# Fitting a nanobody to a strand edge and a hydrophobic helix

An exposed strand offers backbone hydrogen bonds, while a helix bearing methionine and leucine offers a surface to bury away from water. The two lie side by side on our target, a bacterial integron gene cassette protein, so a binder has to reconcile polar and nonpolar chemistry in a small space. Every structure and every effect on binding here is computed rather than measured.

The target sequence: MRNLYTKSLEADIRQACNAAGASEPERNRDGILETTLADGETTVVIVPDEALRLVFKQDGKVTGTAALTGHMASPVMIALLLENANI

The starting nanobody: QVQLQESGGGSVQAGGSLKLSCAASGRFRILVIIGWFRQAPGQDREFVATISLKGSTYYADSVKGRFTISRDNAKNTGYLQMNSLKPEDTAVYYCAALVLSPGPEWDAYAYWGQGTQVTVSS

Predicted structure:
């Protein structure tokens, strides 16, 4: 499985997860980073594409999505998104 | 479609103040996150400040203590109060927002404004 993340993007994602109280991200079998939010119930699949896409799941069901484009995919913006998902 | 319109840019002398506004219009449920970025000639676009729906704020180190971000949720508008301006603050300032789409699903998308010029003279 190819590495789908640049070094700087992966570092930003890990910094954001730490800041938001989410678990340390781990790669799934497809090489895509996943984390669990502070609620312990929501998993987030973080997909690098033309935008940074986040898919939120609870009990195996998608509960929401988000896309951050360009410079909005910064550690602070990702952390705030993780803290404010599922409102 | 969602549009973000910046206003309040202009020219000031060093030490002066400006207040930028970013008004959102179009079809959406709520602005989850409002932020400001800037780009000086020959440089990459850089983060300035952001505010969440719950009111949490974050600032770049270069502007902390001088800039204040706020939002008026009833008006779907964000503000950036810029005090003690320096020539190094000269840039095009872009509003950015993470916007929750209409409907029952939580689907959020990023939108950018067109930018407003801020020029700070020595």
């Amino acid at each position: 499985m190819r590495n789908l993340y640049t070094k700087s993007l992966e570092a930003d994602i890990r910094q954001a997860c730490n800041a938001a109280g989410a678990s340390e991200p781990e790669r799934n079998r497809d090489g895509i980073l996943e984390t669990t939010l502070a609620d312990g119930e929501t998993t987030v699949v973080i997909v690098p594409d033309e935008a940074l896409r986040l898919v939120f799941k609870q009990d195996g069901k998608v509960t929401g999505t988000a896309a951050l484009t360009g410079h909005m995919a910064s550690p602070v913006m990702i952390a705030l998104l993780l803290e404010n998902a599922n409102i | 479609q969602v549009q973000l319109q910046e206003s309040g840019g202009g020219s000031v002398q060093a030490g002066g103040s400006l207040k930028l506004s970013c008004a959102a219009s179009g079809r959406f449920r709520i602005l989850v996150i409002i932020g400001w970025f800037r780009q000086a000639p020959g440089q990459d676009r850089e983060f300035v400040a952001t505010i969440s729906l719950k009111g949490s704020t974050y600032y770049a180190d270069s502007v902390k203590g001088r800039f204040t971000i706020s939002r008026d949720n009833a008006k779907n508008t964000g503000y950036l109060q810029m005090n003690s301006l320096k020539p190094e603050d000269t840039a095009v300032y872009y509003c950015a927002a993470l916007v929750l789409s209409p409907g029952p699903e939580w689907d959020a998308y990023a939108y950018w404004g067109q930018g407003t010029q801020v020029t700070v003279s020595s």

Numbering runs sequentially along each chain, with no antibody scheme. At the outset, the nanobody's CDR3 loop pairs with the target strand at Thr65 and Ala67, CDR1 and CDR2 cover the helix around Leu80, and the framework meets the target loop at His71 and Met72. We compare each step with the working design, the best one so far.

## Step 1: Val32Leu/Ala110Asp

Val32 in CDR1 grazes the target's Asn84, and Ala110 in CDR3 rests against its Met72. Replacing both is predicted to strengthen binding greatly, and this becomes the working design.

Asp110 keeps the Met72 contact and hydrogen-bonds to both the backbone and side chain of target Thr69. Leu32 still only grazes Asn84, so the aspartate is the likelier contributor, although neither replacement is tested alone.

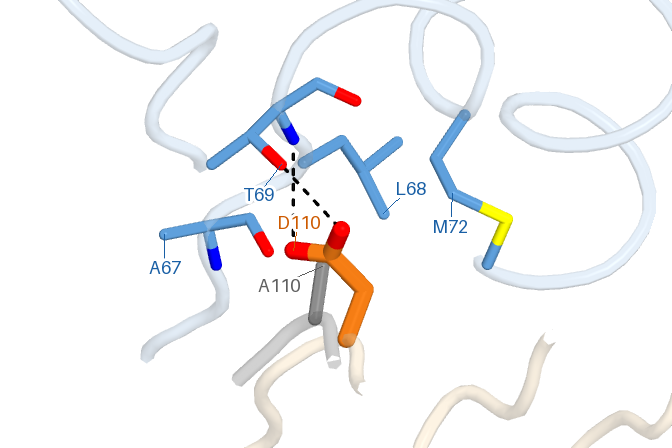
Ala110Asp beside target Thr69 and Met72, with the old side chain gray, the new one orange and target residues blue. In every panel, a dashed line is a polar contact in that particular model; the description keeps to bonds found in a majority of the models.

## Step 2: Leu98Gln/Trp106Leu/Ala108Val

In CDR3, Leu98 touches target Leu68 and Leu81, Trp106 spans Phe56, Gly64, Leu81 and Ala85, and Ala108 lies against Ala66. The combination is predicted to weaken binding sharply and is dropped.

Gln98 finds a hydrogen bond to the target's Met77 backbone, but both it and Leu106 lose Leu81, which Val108 now reaches. Thinner hydrophobic cover plausibly outweighs the gains.

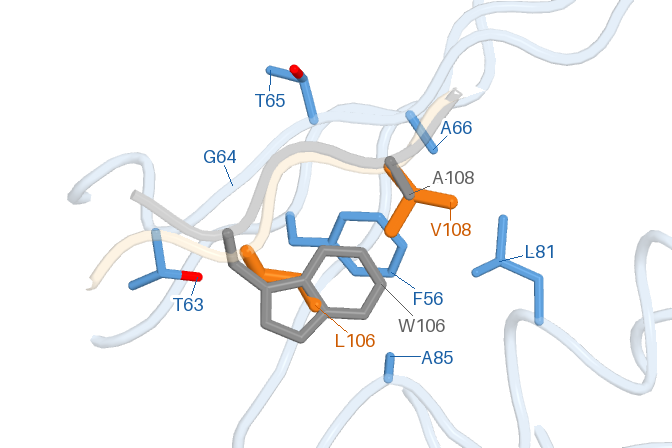
Trp106Leu and Ala108Val with target Phe56, Thr65, Ala66 and Leu81.

## Step 3: Leu53Ile/Trp106Leu/Tyr109Asn

Here the broad Trp106 is replaced along with Leu53 in CDR2, which touches target Ile87, and Tyr109 in CDR3, which touches Ala67. The prediction is weaker binding, so the working design stands.

Ile53 and Asn109 make only glancing contact. Leu106 holds its backbone bond to target Thr65 but gives up Gly64 and Leu81, suggesting that leucine is too small to stand in for the indole ring.

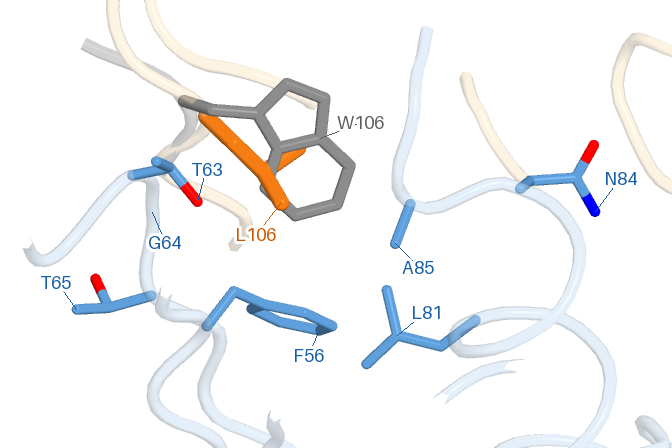
Trp106Leu among target Phe56, Gly64, Leu81 and Ala85.

## Step 4: Lys54Asp/Asp110Glu

Lys54 in CDR2 leans on target Ile87, while Asp110 bonds to Thr69. This pair is predicted to weaken binding by a wide margin, and we leave it behind.

Glu110 keeps the same kinds of bond, but Asp54 has no lasting contact, and the binder's Asp44 loses its hydrogen bond to target His71. The longer glutamate may shift the binder, or the charge reversal at 54 may be unfavorable; we cannot separate the two.

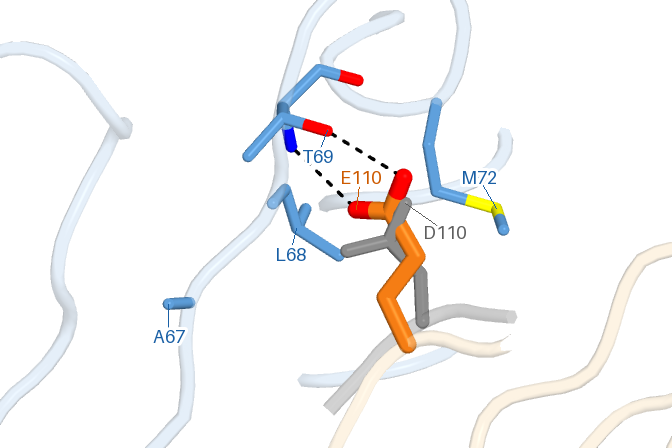
Asp110Glu next to target Thr69 and Met72.

## Step 5: Leu53Gln/Tyr58Arg/Asp110Pro

In CDR2, Leu53 meets target Ile87 and Tyr58 covers Val76 and Leu80; in CDR3, Asp110 holds Thr69. Predicted binding weakens, and none of the replacements is kept.

Arg58 adds a salt bridge to target Glu83, while Gln53 scarcely reaches Ile87. Pro110 sits against Thr69 without hydrogen-bonding to it, a loss the salt bridge may not repay.

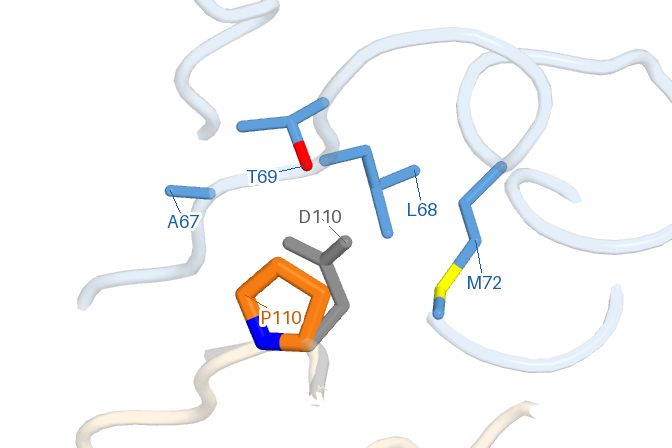
Asp110Pro with target Ala67, Thr69 and Met72.

## Step 6: Ser56Thr

Ser56 in CDR2 just brushes target Leu80. Threonine is predicted to leave binding about the same, so serine stays.

With its extra methyl group, Thr56 makes fuller contact with Leu80, apparently too small a gain to matter.

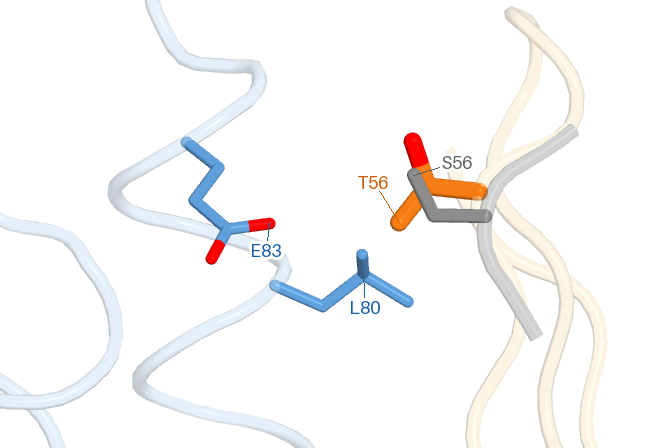
Ser56Thr near target Leu80 and Glu83.

## Step 7: Leu98Ile/Trp106Asp

Leu98 contacts target Leu68 and Leu81, and Trp106 bridges strand and helix. These replacements are predicted to weaken binding and are set aside.

Ile98 retains both leucine contacts, but Asp106 almost leaves the target. The binder shifts, and its residues 106 and 108 lose their backbone bonds to Thr65. We can infer that a nonpolar side chain at 106 helps hold the strand pairing in place.

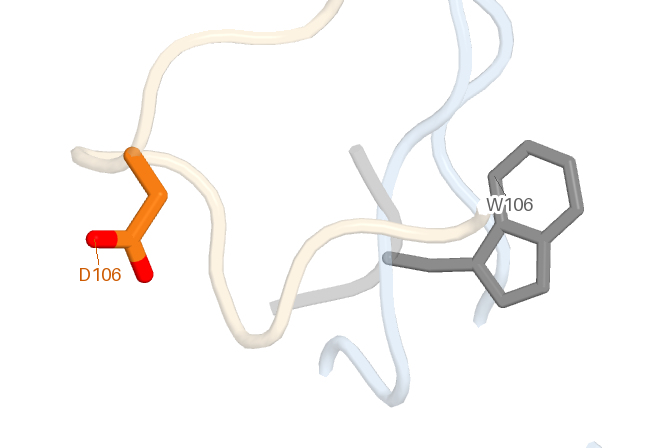
Trp106Asp, with the old binder laid onto the new pose and no target residue close enough to draw.

## Step 8: Leu53Phe/Tyr58Gln

We return to Leu53, against target Ile87, and Tyr58, over Val76 and Leu80. Predicted binding hardly moves, and the working design is unchanged.

Phe53 still meets Ile87, and Gln58 keeps Val76 while losing Leu80. Unless the effects cancel, both positions seem fairly tolerant.

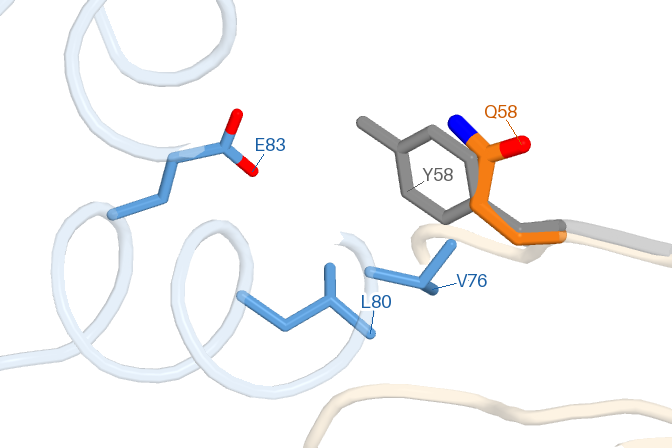
Tyr58Gln beside target Val76, Leu80 and Glu83.

## Step 9: Ala108Val

Ala108 pairs its backbone with target Thr65 and Ala67 and touches Ala66. On its own, valine is predicted to strengthen binding, and it joins the working design.

Val108 preserves the pairing and extends to target Leu81, while the binder's Leu98 gains Met72 and Met77. Valine favors strand geometry and probably fills space that alanine leaves open. In step 2, its companions evidently mask this benefit.

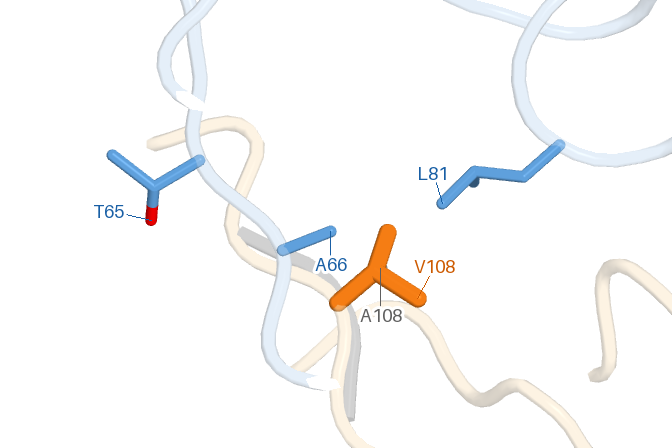
Ala108Val with target Thr65, Ala66 and Leu81.

## Step 10: Leu100Arg/Glu105Leu/Tyr109Asn

Within CDR3, Leu100 and Glu105 have no stable partner, and Tyr109 touches target Ala67. Together the replacements are predicted to strengthen binding, and all are carried forward.

Arg100 hydrogen-bonds to the target's Ala85 backbone and lies along Ile87. Leu105 meets Val62, and both it and Trp106 form backbone bonds with Thr63. Asn109 only skims Ala67, so the longer strand pairing and the arginine contact are the likelier explanations, with their shares unknown.

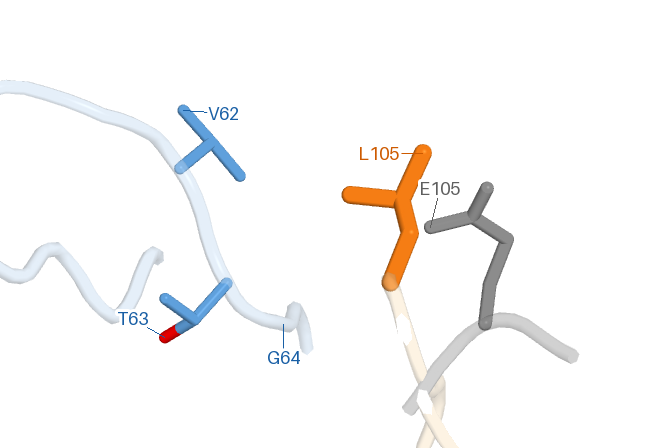
Glu105Leu alongside target Val62, Thr63 and Gly64.

## Step 11: Ile33Val/Lys54Arg/Ser56Thr

Ile33 in CDR1 rests on target Leu80, while Lys54 and Ser56 now make no persistent contact. Binding is predicted to stay much as it is, and we keep the working design.

Val33 touches target Met77 and Leu80, Arg54 only brushes the surface, and Thr56 finds no partner. These conservative replacements seem to alter little of substance.

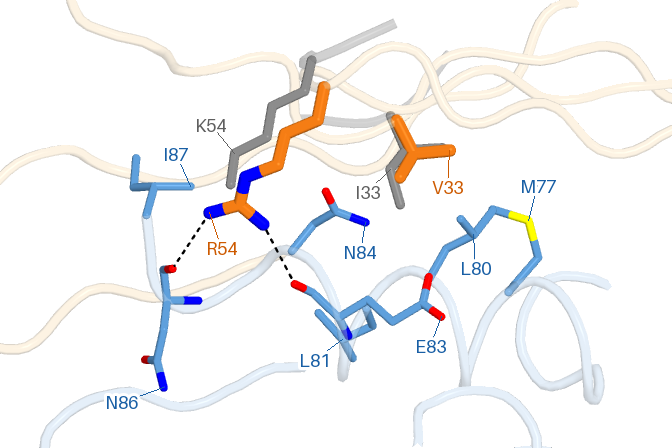
Ile33Val and Lys54Arg with target Met77, Leu80, Glu83 and Ile87.

## Step 12: Ile34Met/Lys54Arg

Neither Ile34 in CDR1 nor Lys54 steadily engages the target. No appreciable change in binding is predicted, and neither replacement is adopted.

Met34 stays out of the interface, and Arg54 grazes target Asn84 and Ile87. CDR3 gains some contacts and loses others, perhaps an even trade.

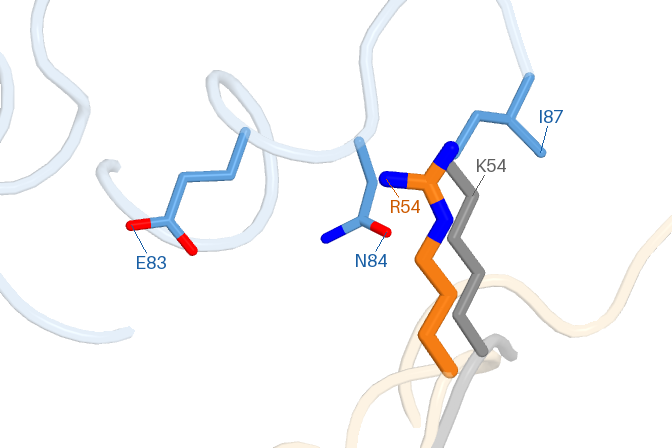
Lys54Arg near target Glu83, Asn84 and Ile87.

## Step 13: Leu32Thr/Ser52Asp/Leu98Lys

Leu32 now lies against target Asn84, which Ser52 in CDR2 lightly touches, and Leu98 sits among Leu68, Met72 and Met77. This set is predicted to weaken binding severely and is discarded.

Thr32 loses contact. Asp52 bonds to Asn84 but approaches the like-charged target Glu83. Lys98 bonds to the Met72 backbone yet brings a charge into nonpolar surroundings, and Asp110 loses its bond to the Thr69 side chain. Repulsion and the cost of burying a charge may both contribute.

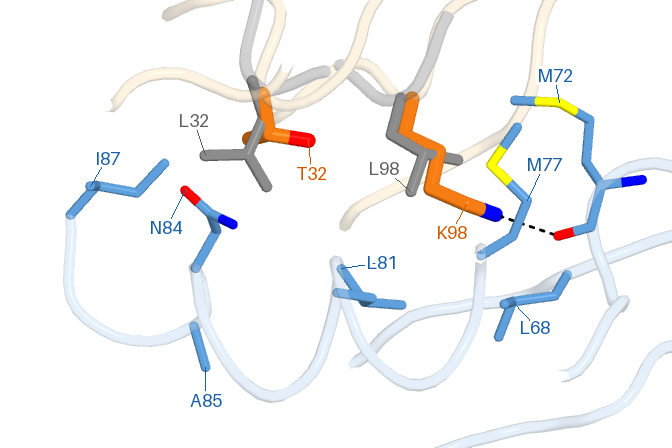
Leu98Lys and Leu32Thr with target Leu68, Met72, Met77 and Asn84.

## Step 14: Lys54Arg

Now Lys54, still without a steady partner, is replaced alone. The predicted effect on binding is negligible, so lysine remains.

Arg54 skims target Glu83, Asn84 and Asn86 without forming a salt bridge, as we might expect of a side chain left mostly in water.

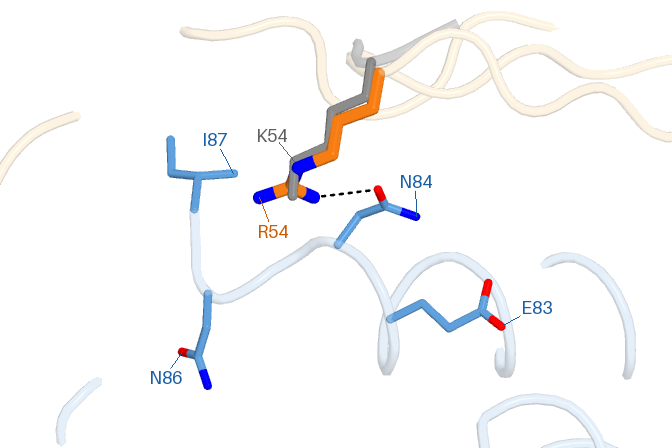
Lys54Arg beside target Glu83, Asn84 and Asn86.

## Step 15: Leu32Tyr/Ile33Leu/Leu98Phe

Leu32 contacts target Asn84, Ile33 contacts Leu80, and Leu98 occupies the patch of Leu68, Met72 and Met77. Much weaker binding is predicted, and the working design holds.

The new side chains keep those partners, with Leu33 adding Met77 and Phe98 adding Leu81, so local contacts do not explain the result. Elsewhere, Arg100 loses its bond to target Ala85 and Leu105 loses Val62, hinting that extra bulk displaces CDR3.

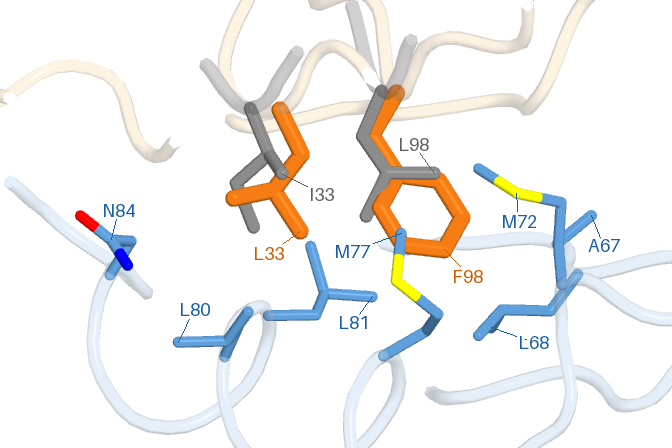
Leu98Phe and Ile33Leu among target Leu68, Met72, Met77, Leu80 and Leu81.

## Step 16: Ala96Arg

Ala96, at the base of CDR3, touches target Met72. This single replacement is predicted to weaken binding greatly, so alanine is retained.

Arg96 still meets Met72, but framework residues Phe37 and Arg45 lose contact with target His71, and Asp44 loses its hydrogen bond there. The long, charged side chain probably pries the framework away from this loop.

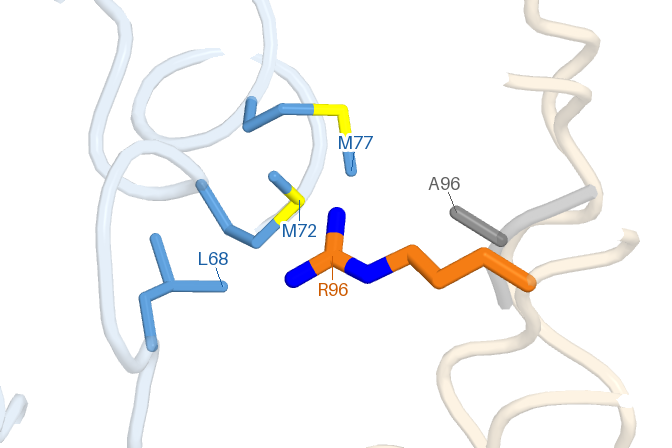
Ala96Arg with target Leu68, Met72 and Met77.

## The resulting design and what this target wants

The best design overall comes from step 10 and carries Val32Leu/Leu100Arg/Glu105Leu/Ala108Val/Tyr109Asn/Ala110Asp. It is predicted to bind far more strongly than the start, with a confidently modelled interface.

Its sequence: QVQLQESGGGSVQAGGSLKLSCAASGRFRILLIIGWFRQAPGQDREFVATISLKGSTYYADSVKGRFTISRDNAKNTGYLQMNSLKPEDTAVYYCAALVRSPGPLWDVNDYWGQGTQVTVSS

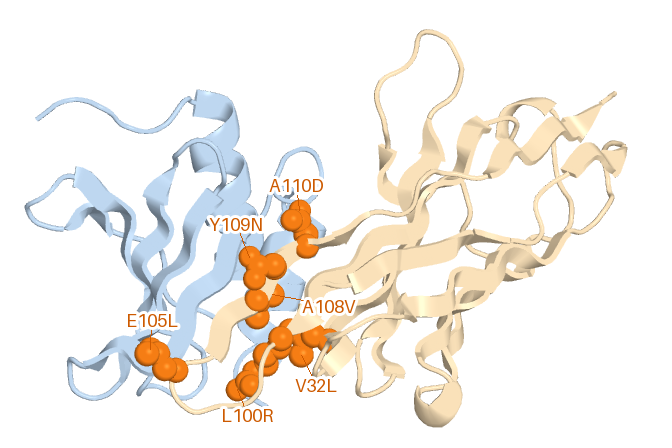
The whole final complex, with the target pale blue, the binder pale orange and side chains that differ from the start as orange spheres.

The predictions favor a CDR3 whose backbone pairs with the target strand from Thr63 to Ala67, supported by nonpolar side chains: leucine at 105, a broad tryptophan at 106 and valine at 108. Only the valine's benefit is shown in isolation. Flanking that stretch, they favor a short aspartate at 110 bonding to target Thr69 and an arginine at 100 reaching the Ala85 backbone.

Near target Met72, they favor a small residue at binder position 96 and leucine at 98, with framework Phe37, Asp44, Arg45 and Trp112 gathered around target His71. Conservative replacements at binder positions 54 and 56 make little difference.

The clearest thing to avoid is a long, charged side chain at 96. The combined replacements also argue, less directly, against shrinking Trp106, putting polar or bulky groups at 98, exchanging Asp110, and adding acids to CDR2 near target Glu83.